Engineer: The target is a phosphotyrosine protein phosphatase I domain-containing protein: MRTVLFVCGENTFRSVMSEAIFNADPPEGWHAESAGVQAASAINPVAADLLREVGIDVGGKTPRLVTRDLVAGAARVVTFGCLDRCPAGAREKSEDWPLPGATGKTRDELREVRDELVSRIDRLKASLAPGALPTKG

The starting design is a 93-residue minibinder: PFYENFYSEEERISYMNALYYLSKLFERFPELRETFYEVLKEYGVSPEDLEKGKLKFEIMQEFFSSVSGYSGEEFDDLKEKINMSLFFVLLMQ

The predicted pose of the binder on its target:
């Protein structure tokens, strides 16, 4: 079982939504987890609402702090605007999705972030499928 | 050549940013310095070792856990900047 680890600031919106979207229909042999560089006490309730609109129930998920073991155990790491300065070596298993957090955003703006996450996760899943090659085209 | 275990300029910059924000934290909250040194001691790290790349994400998590009663906009901003900077170092190693 290979893990995709989604990491954002507080594990309340971008990373927790990405975990839930990925795990709703994961590629064979893959599973997602999420964490933050800080851990809030609860998931943003707007994130839960937006997931429910697309048939996903996040349940009792609680924010958690990222650890060295989570990073080391992940086959892929995705961040949200926090890796734009990383060297190429670190980028071999990690990539950065420069998407805004929830602070100061309207519900419609956050719905657009959710939709972009769905699109990016669909492309990620296609790249992880058995036999997937970058030579589409 | 004999060198510290920083593999790239970006790794060194991220680490030095963490030390910079840590220094700002202690300028604003000087009473926290003693607790930080006790946490360093538990990890076998001296204050002189900080400039040698020995501060780790895990050490800072232990420190922030031990001072979990601290909060406020300025404290939380510095905490996030320290944590993010060391997380970048962790990812590059």
């Amino acid at each position: 079982m290979r893990t995709v680890l989604f990491v954002c600031g507080e594990n309340t919106f971008r990373s927790v939504m990405s975990e839930a979207i990925f795990n709703a229909d994961p590629p064979e042999g893959w599973h997602a987890e999420s964490a933050g560089v800080q851990a809030a006490s609860a998931i943003n309730p707007v994130a839960a609402d937006l997931l429910r609109e697309v048939g996903i129930d996040v349940g009792g998920k609680t924010p958690r702090l990222v650890t060295r073991d989570l990073v080391a155990g992940a086959a892929r790491v995705v961040t949200f605007g926090c890796l734009d300065r990383c060297p190429a070596g670190a980028r071999e298993k990690s990539e950065d999705w420069p998407l805004p957090g929830a602070t100061g955003k309207t519900r419609d703006e956050l719905r657009e972030v959710r939709d972009e996450l769905v699109s990016r996760i669909d492309r990620l899943k296609a790249s992880l499928a058995p036999g997937a090659l970058p030579t589409k085209g | 050549p004999f060198y510290e275990n920083f593999y790239s300029e970006e790794e060194r910059i991220s680490y030095m940013n963490a030390l910079y924000y840590l220094s700002k934290l202690f300028e604003r909250f000087p009473e926290l310095r003693e607790t930080f040194y006790e946490v360093l001691k538990e990890y076998g790290v001296s204050p002189e070792d900080l400039e040698k790349g020995k501060l780790k994400f895990e050490i800072m998590q232990e420190f922030f856990s031990s001072v979990s009663g601290y909060s406020g906009e300025e404290f939380d901003d510095l905490k996030e900047k320290i944590n993010m900077s060391l997380f970048f170092v962790l990812l590059m190693q």

Where do they meet?

Analyst: The binder's helix 5 lays M84, F87, F88, L91 and M92 across a mostly nonpolar patch that includes target V7, V37, V77, L83 and P87. From helix 4, F57, E58 and Q61 meet target V66, R68 and L65 respectively, while E10 in helix 1 rests on target P87. All structures and binding outcomes here are computed predictions, not laboratory measurements.

Engineer: Give me a call on the binder replacement M84->F: keep, cut, or indifferent?

Analyst: Keep; predicted binding improves, making this the baseline. Methionine touches only target V37, while phenylalanine also reaches C8, G9, C82 and L83. The broad ring probably fills this nonpolar hollow more completely.

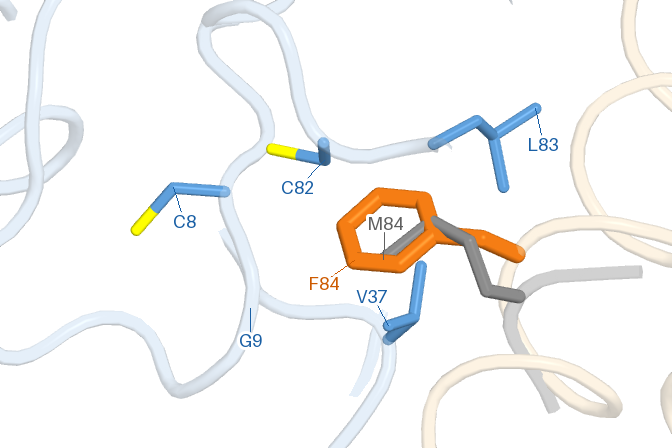
M84->F, with the old side chain gray, the new one orange, and target C8, G9, V37, C82 and L83 blue. Throughout, dashed lines are the polar contacts of just the one model drawn; the description keeps to bonds found in a majority of the models.

Engineer: After E58->F, does the binder attach better?

Analyst: No, it is predicted to attach about as before, so the baseline stays. A salt bridge to target R68 gives way to packing against T67 and R68, perhaps an even trade.

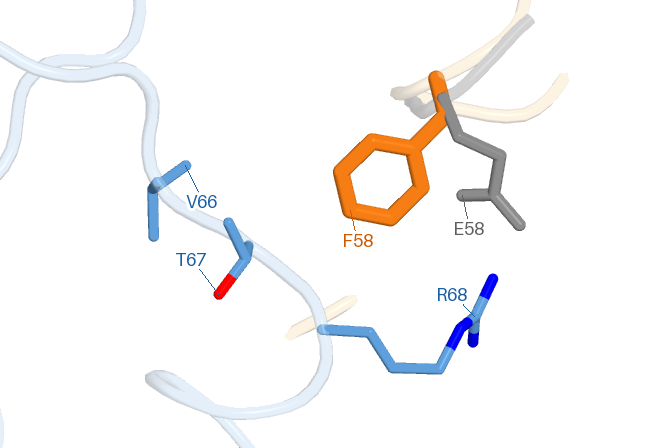
E58->F beside target V66, T67 and R68.

Engineer: Does F87->M + L91->S hold the target more firmly than the baseline?

Analyst: No, far less firmly in the prediction, with no reliable bound arrangement. In the baseline, binder F87 sits against target V7, V37, V66 and T79, and binder L91 against target V77. A flexible chain and a small polar one probably cover those residues poorly, though their effects are not separated.

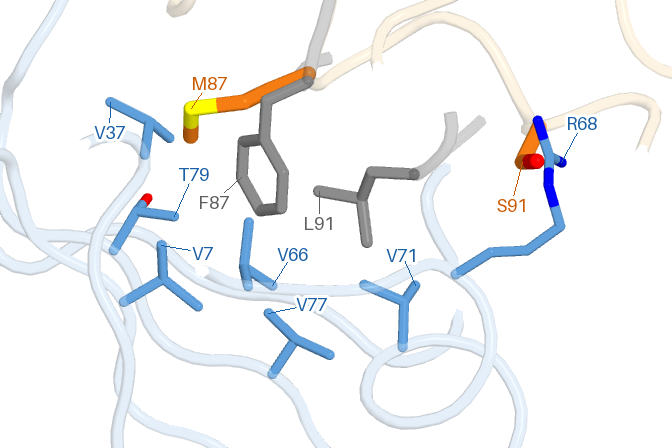
F87->M + L91->S overlaid on the baseline pose, near target V7, V37, V66 and V77.

Engineer: Does E80->Q leave binding unchanged?

Analyst: No, predicted binding drops sharply, and the binder's placement becomes uncertain. Its E80, in helix 5, has no consistent contact with the target, so the contacts do not explain this.

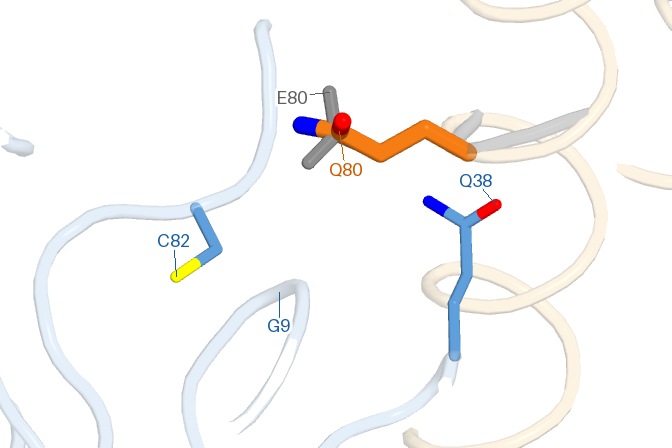
E80->Q overlaid on the baseline pose, with target G9, Q38 and C82.

Engineer: Keep or cut K81->L + L91->Y?

Analyst: Cut; modelled binding is much worse, with no dependable pose. Binder K81 has no regular target partner, while L91 leans on target V77. Tyrosine may be too bulky there, but either replacement could be responsible.

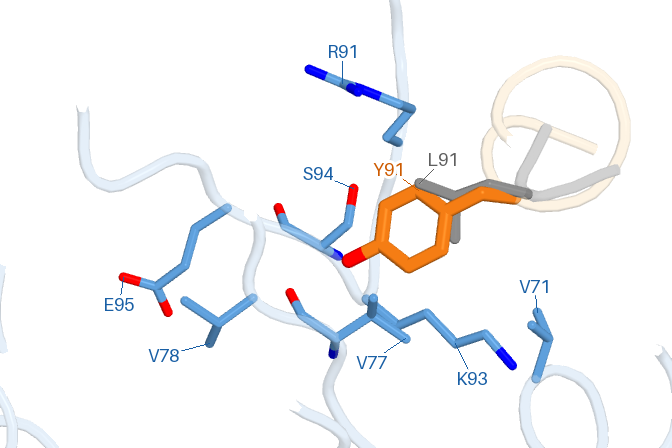
L91->Y overlaid on the baseline pose, near target V71, V77 and K93.

Engineer: Is attachment better after N83->H + L91->K?

Analyst: No, it is predicted to be far poorer, and the new contacts cannot be trusted. Binder N83 and L91 ordinarily touch target V37 and V77 respectively. Burying lysine's charge against valine could be costly, and histidine may also fit badly.

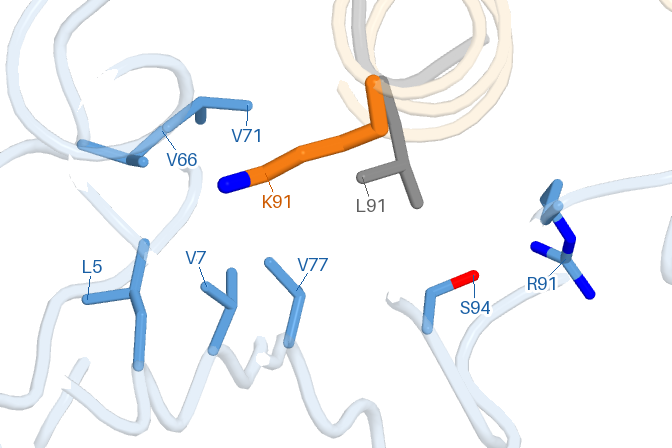
L91->K overlaid on the baseline pose, near target V7, V71 and V77.

Engineer: Is the target held more firmly with F87->V?

Analyst: No, the computed hold is far weaker, and no clear pose emerges. This trial isolates binder F87. Valine is still nonpolar, but probably too short to span target V7, V37, V66 and T79 as the ring does.

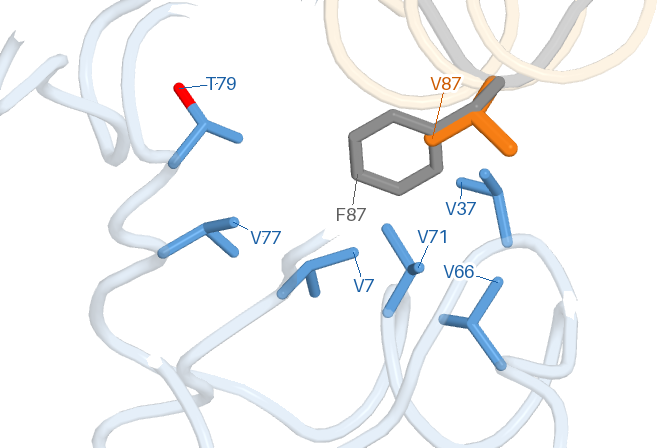
F87->V overlaid on the baseline pose, among target V7, V37, V66 and T79.

Engineer: Does binding stay the same with E10->A + E80->A?

Analyst: No, predicted binding goes down. Binder E10 lies against target A88 in this baseline, whereas alanine only grazes P87. Binder position 80 has no lasting contact either way. Lost packing may matter, but so may removing E80, given the E80->Q result.

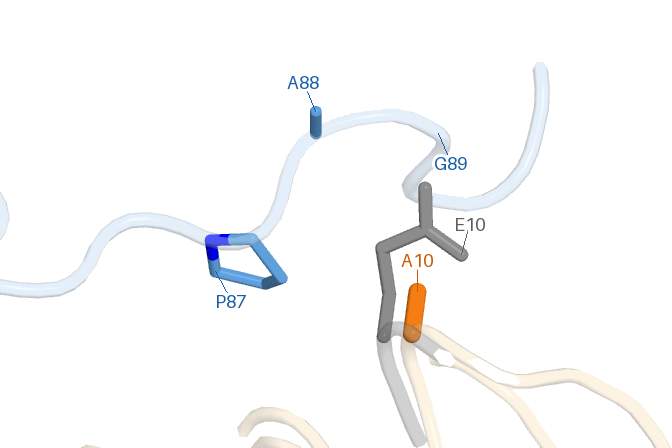
Binder E10->A beside target P87, A88 and G89.

Engineer: What is your call on F84->I?

Analyst: Cut; modelled binding worsens. Of the ring's contacts with target C8, G9, V37, C82 and L83, isoleucine retains only L83. Binder F87 picks up target L83 and binder F88 picks up target R85, apparently without making up for the ring.

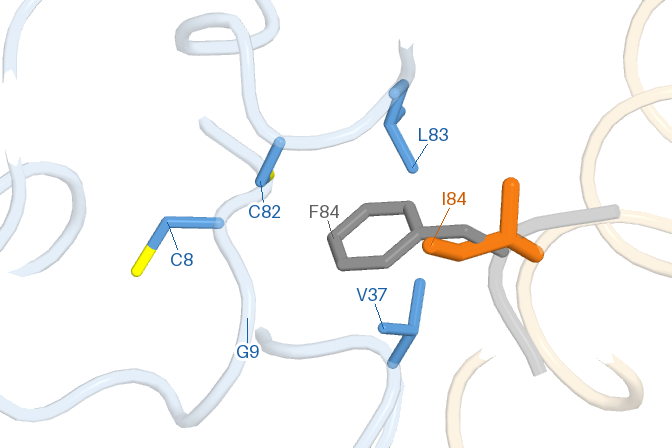
F84->I among target C8, G9, V37, C82 and L83.

Engineer: Does the binder attach better after E10->D + K79->R?

Analyst: Yes, it is predicted to attach better, and both replacements enter the baseline. The shorter D10 trades packing on target A88 for P87 and G89, and hydrogen-bonds to the backbone of A88 and G89. In helix 5, R79 keeps lysine's packing on target Q38 and adds a hydrogen bond to it. Binder F88 also gains target A90. Either new polar anchor could account for the gain.

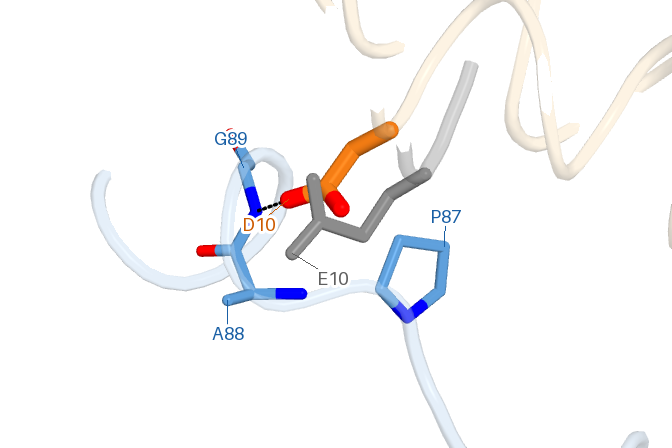
Binder E10->D beside target P87, A88 and G89.

Engineer: Does M92->K give a firmer hold than that baseline?

Analyst: No, a much weaker one is predicted. Methionine nestles against target P87, G89 and A90, while lysine only skims G89, A90 and R91. Binder F88 loses target A90, although binder Q93 gains a hydrogen bond to target R68. A charged tip seems ill suited to this nonpolar surface.

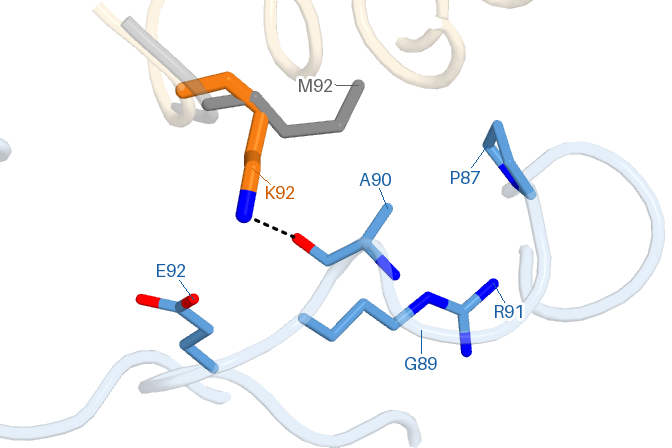
M92->K beside target P87, G89, A90 and R91.

Engineer: Does D10->I leave binding unchanged?

Analyst: No, computed binding falls steeply. Isoleucine still touches target P87 and G89, but its side chain cannot make aspartate's hydrogen bonds to the backbone, which likely explains the loss. Elsewhere, binder M92 loses target P87, and binder Q93 gains a hydrogen bond to target R68.

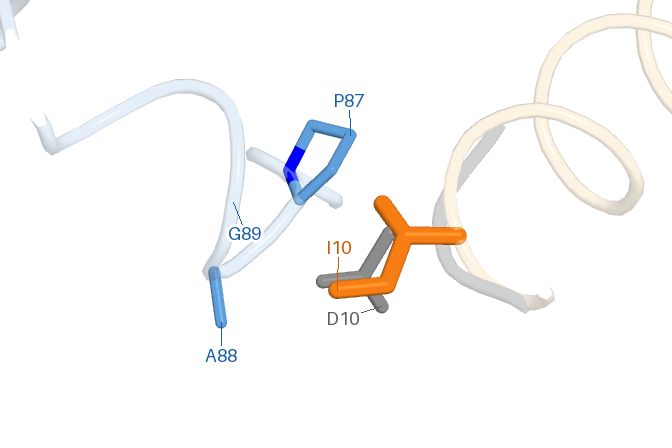
D10->I beside target P87, A88 and G89.

Engineer: Keep, cut, or indifferent on N17->E + F57->L?

Analyst: Keep; predicted binding improves greatly, and both join the baseline. Binder position 17, in helix 1, has no stable target contact before or after. F57 presses on target V37 and V66, whereas leucine just brushes V66, and binder Q61 gains a hydrogen bond to that valine's backbone. The smaller residue may let Q61 settle in, but a contribution from E17 cannot be excluded.

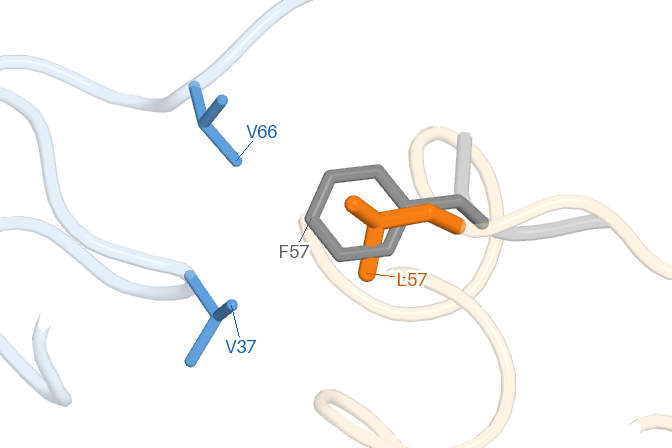
F57->L beside target V37 and V66.

Engineer: After M60->H, does the binder attach better?

Analyst: No, far less well, by the prediction. Either side chain at this helix 4 position scarcely reaches target Q38. Yet the binder shifts, and its D10, R79 and F84 lose packing on target G89, Q38 and V7 respectively. The local contacts do not explain that movement.

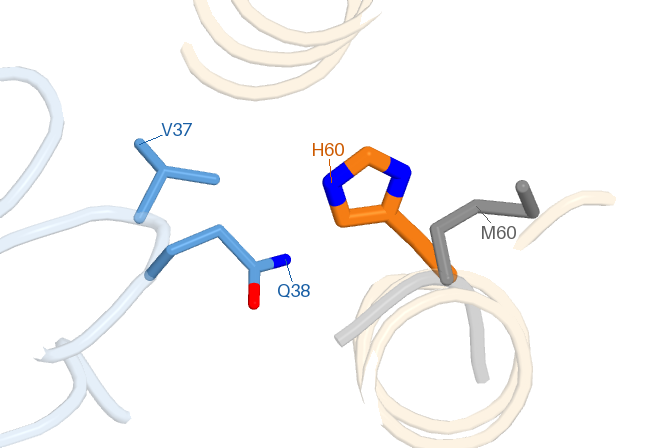
M60->H beside target V37 and Q38.

Engineer: Is the target bound more firmly with D10->S + Q61->R?

Analyst: No, much less firmly, as modelled. Serine gives up aspartate's hold on target G89. Binder Q61 hydrogen-bonds to the backbone of target V37 and V66 and lies against L65, while arginine merely grazes Q38. The pose moves, and binder R79 loses its salt bridge to target E10 and its packing on Q38. Releasing both backbone anchors plausibly lets the binder slip.

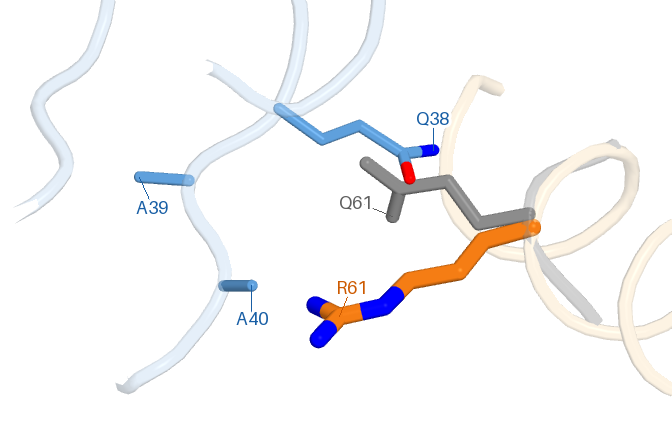
Q61->R near target Q38, A39 and A40, with the old binder overlaid on the new pose.

Engineer: Is binding unchanged by D10->E + Q61->R?

Analyst: No, predicted binding goes far down. Glutamate still bonds to the backbone of target G89, and arginine to that of V37 and V66. Binder R79 and L91 lose packing on target Q38 and K93 respectively, but those changes hardly explain so large a drop.

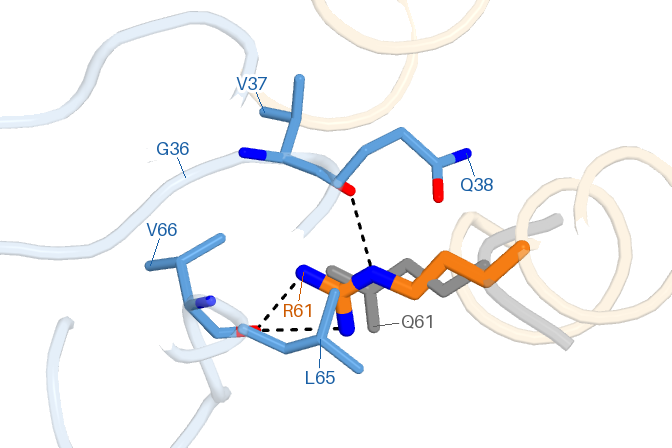
Q61->R beside target V37, L65 and V66.

Engineer: Your call on D10->L + F84->R?

Analyst: Cut; expected binding is far worse, with no credible placement. Leucine cannot reproduce aspartate's hydrogen bond to target G89, and arginine brings charge where the ring meets target V7, V37 and L83. Both could hurt.

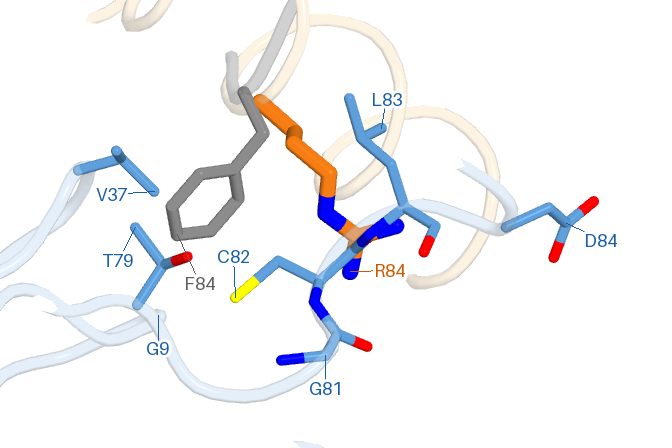
F84->R overlaid on the baseline pose, near target G9, V37, C82 and L83.

Engineer: Does Q61->R alone make the binder attach better?

Analyst: No, predicted attachment is far poorer, and the pose is unresolved. Arginine therefore does harm even with binder D10 intact. Neutral glutamine suits the backbone of target V37 and V66, where a longer, charged chain may be hard to accommodate even when it forms similar bonds.

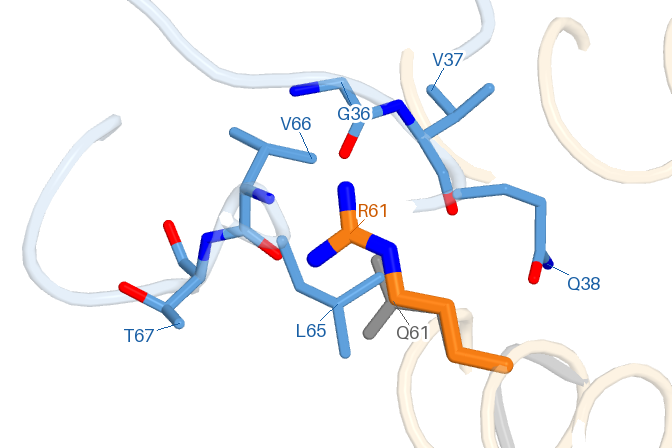
Q61->R overlaid on the baseline pose, near target V37, L65 and V66.

Engineer: Does S85->F + L91->Y hold the target more firmly?

Analyst: No, far less firmly in the prediction, with no trustworthy complex. Binder S85 lightly touches target L83, and binder L91 rests against target V77 and K93. Either new ring could crowd helix 5 away from the surface.

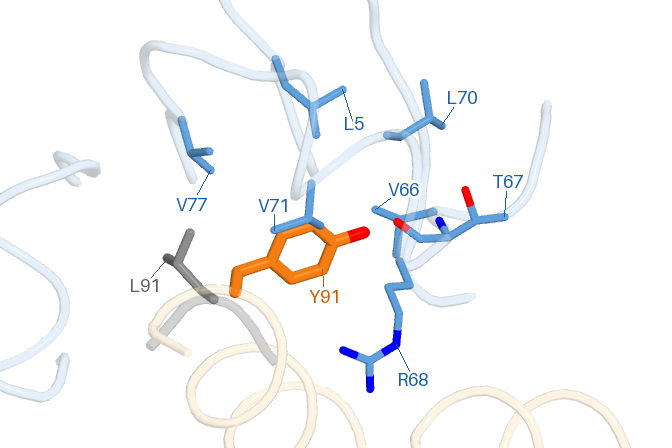
L91->Y overlaid on the baseline pose, near target V66, V71 and V77.

Engineer: Which design ranks best overall?

Analyst: The one carrying E10->D + N17->E + F57->L + K79->R + M84->F, predicted to bind far better than the start: PFYENFYSEDERISYMEALYYLSKLFERFPELRETFYEVLKEYGVSPEDLEKGKLKLEIMQEFFSSVSGYSGEEFDDLREKINFSLFFVLLMQ

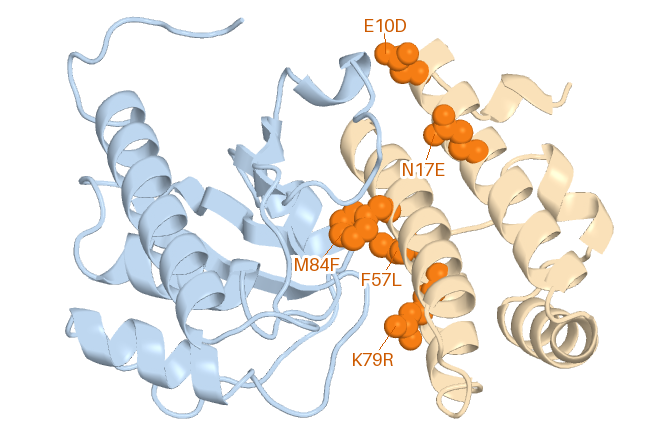
The whole final complex, with the target pale blue, the binder pale orange and side chains that differ from the start as orange spheres.

Engineer: What does this target want from a binder?

Analyst: The predictions favor a nonpolar face on helix 5. Binder F84 fills the site around target C8, V37 and L83, and binder F87 spans target V7, V37, V66 and V77; both fare better than smaller branched residues. Binder M92 covers target P87, G89 and A90, with binder F88, L90 and L91 completing the face.

Around that core, they favor compact polar side chains that reach the target's backbone: binder D10 at target G89, and binder Q61 at target V37 and V66. Binder R79 adds a salt bridge to target E10, though R79, like L57 and E17, is favored only as part of a pair.

They argue against binder lysine at 92, arginine at 61, isoleucine at 10, histidine at 60 and glutamine at 80, the last two despite little direct contact. Every variant replacing binder L91 also ranks far lower, always alongside another replacement, so leucine is the cautious choice there.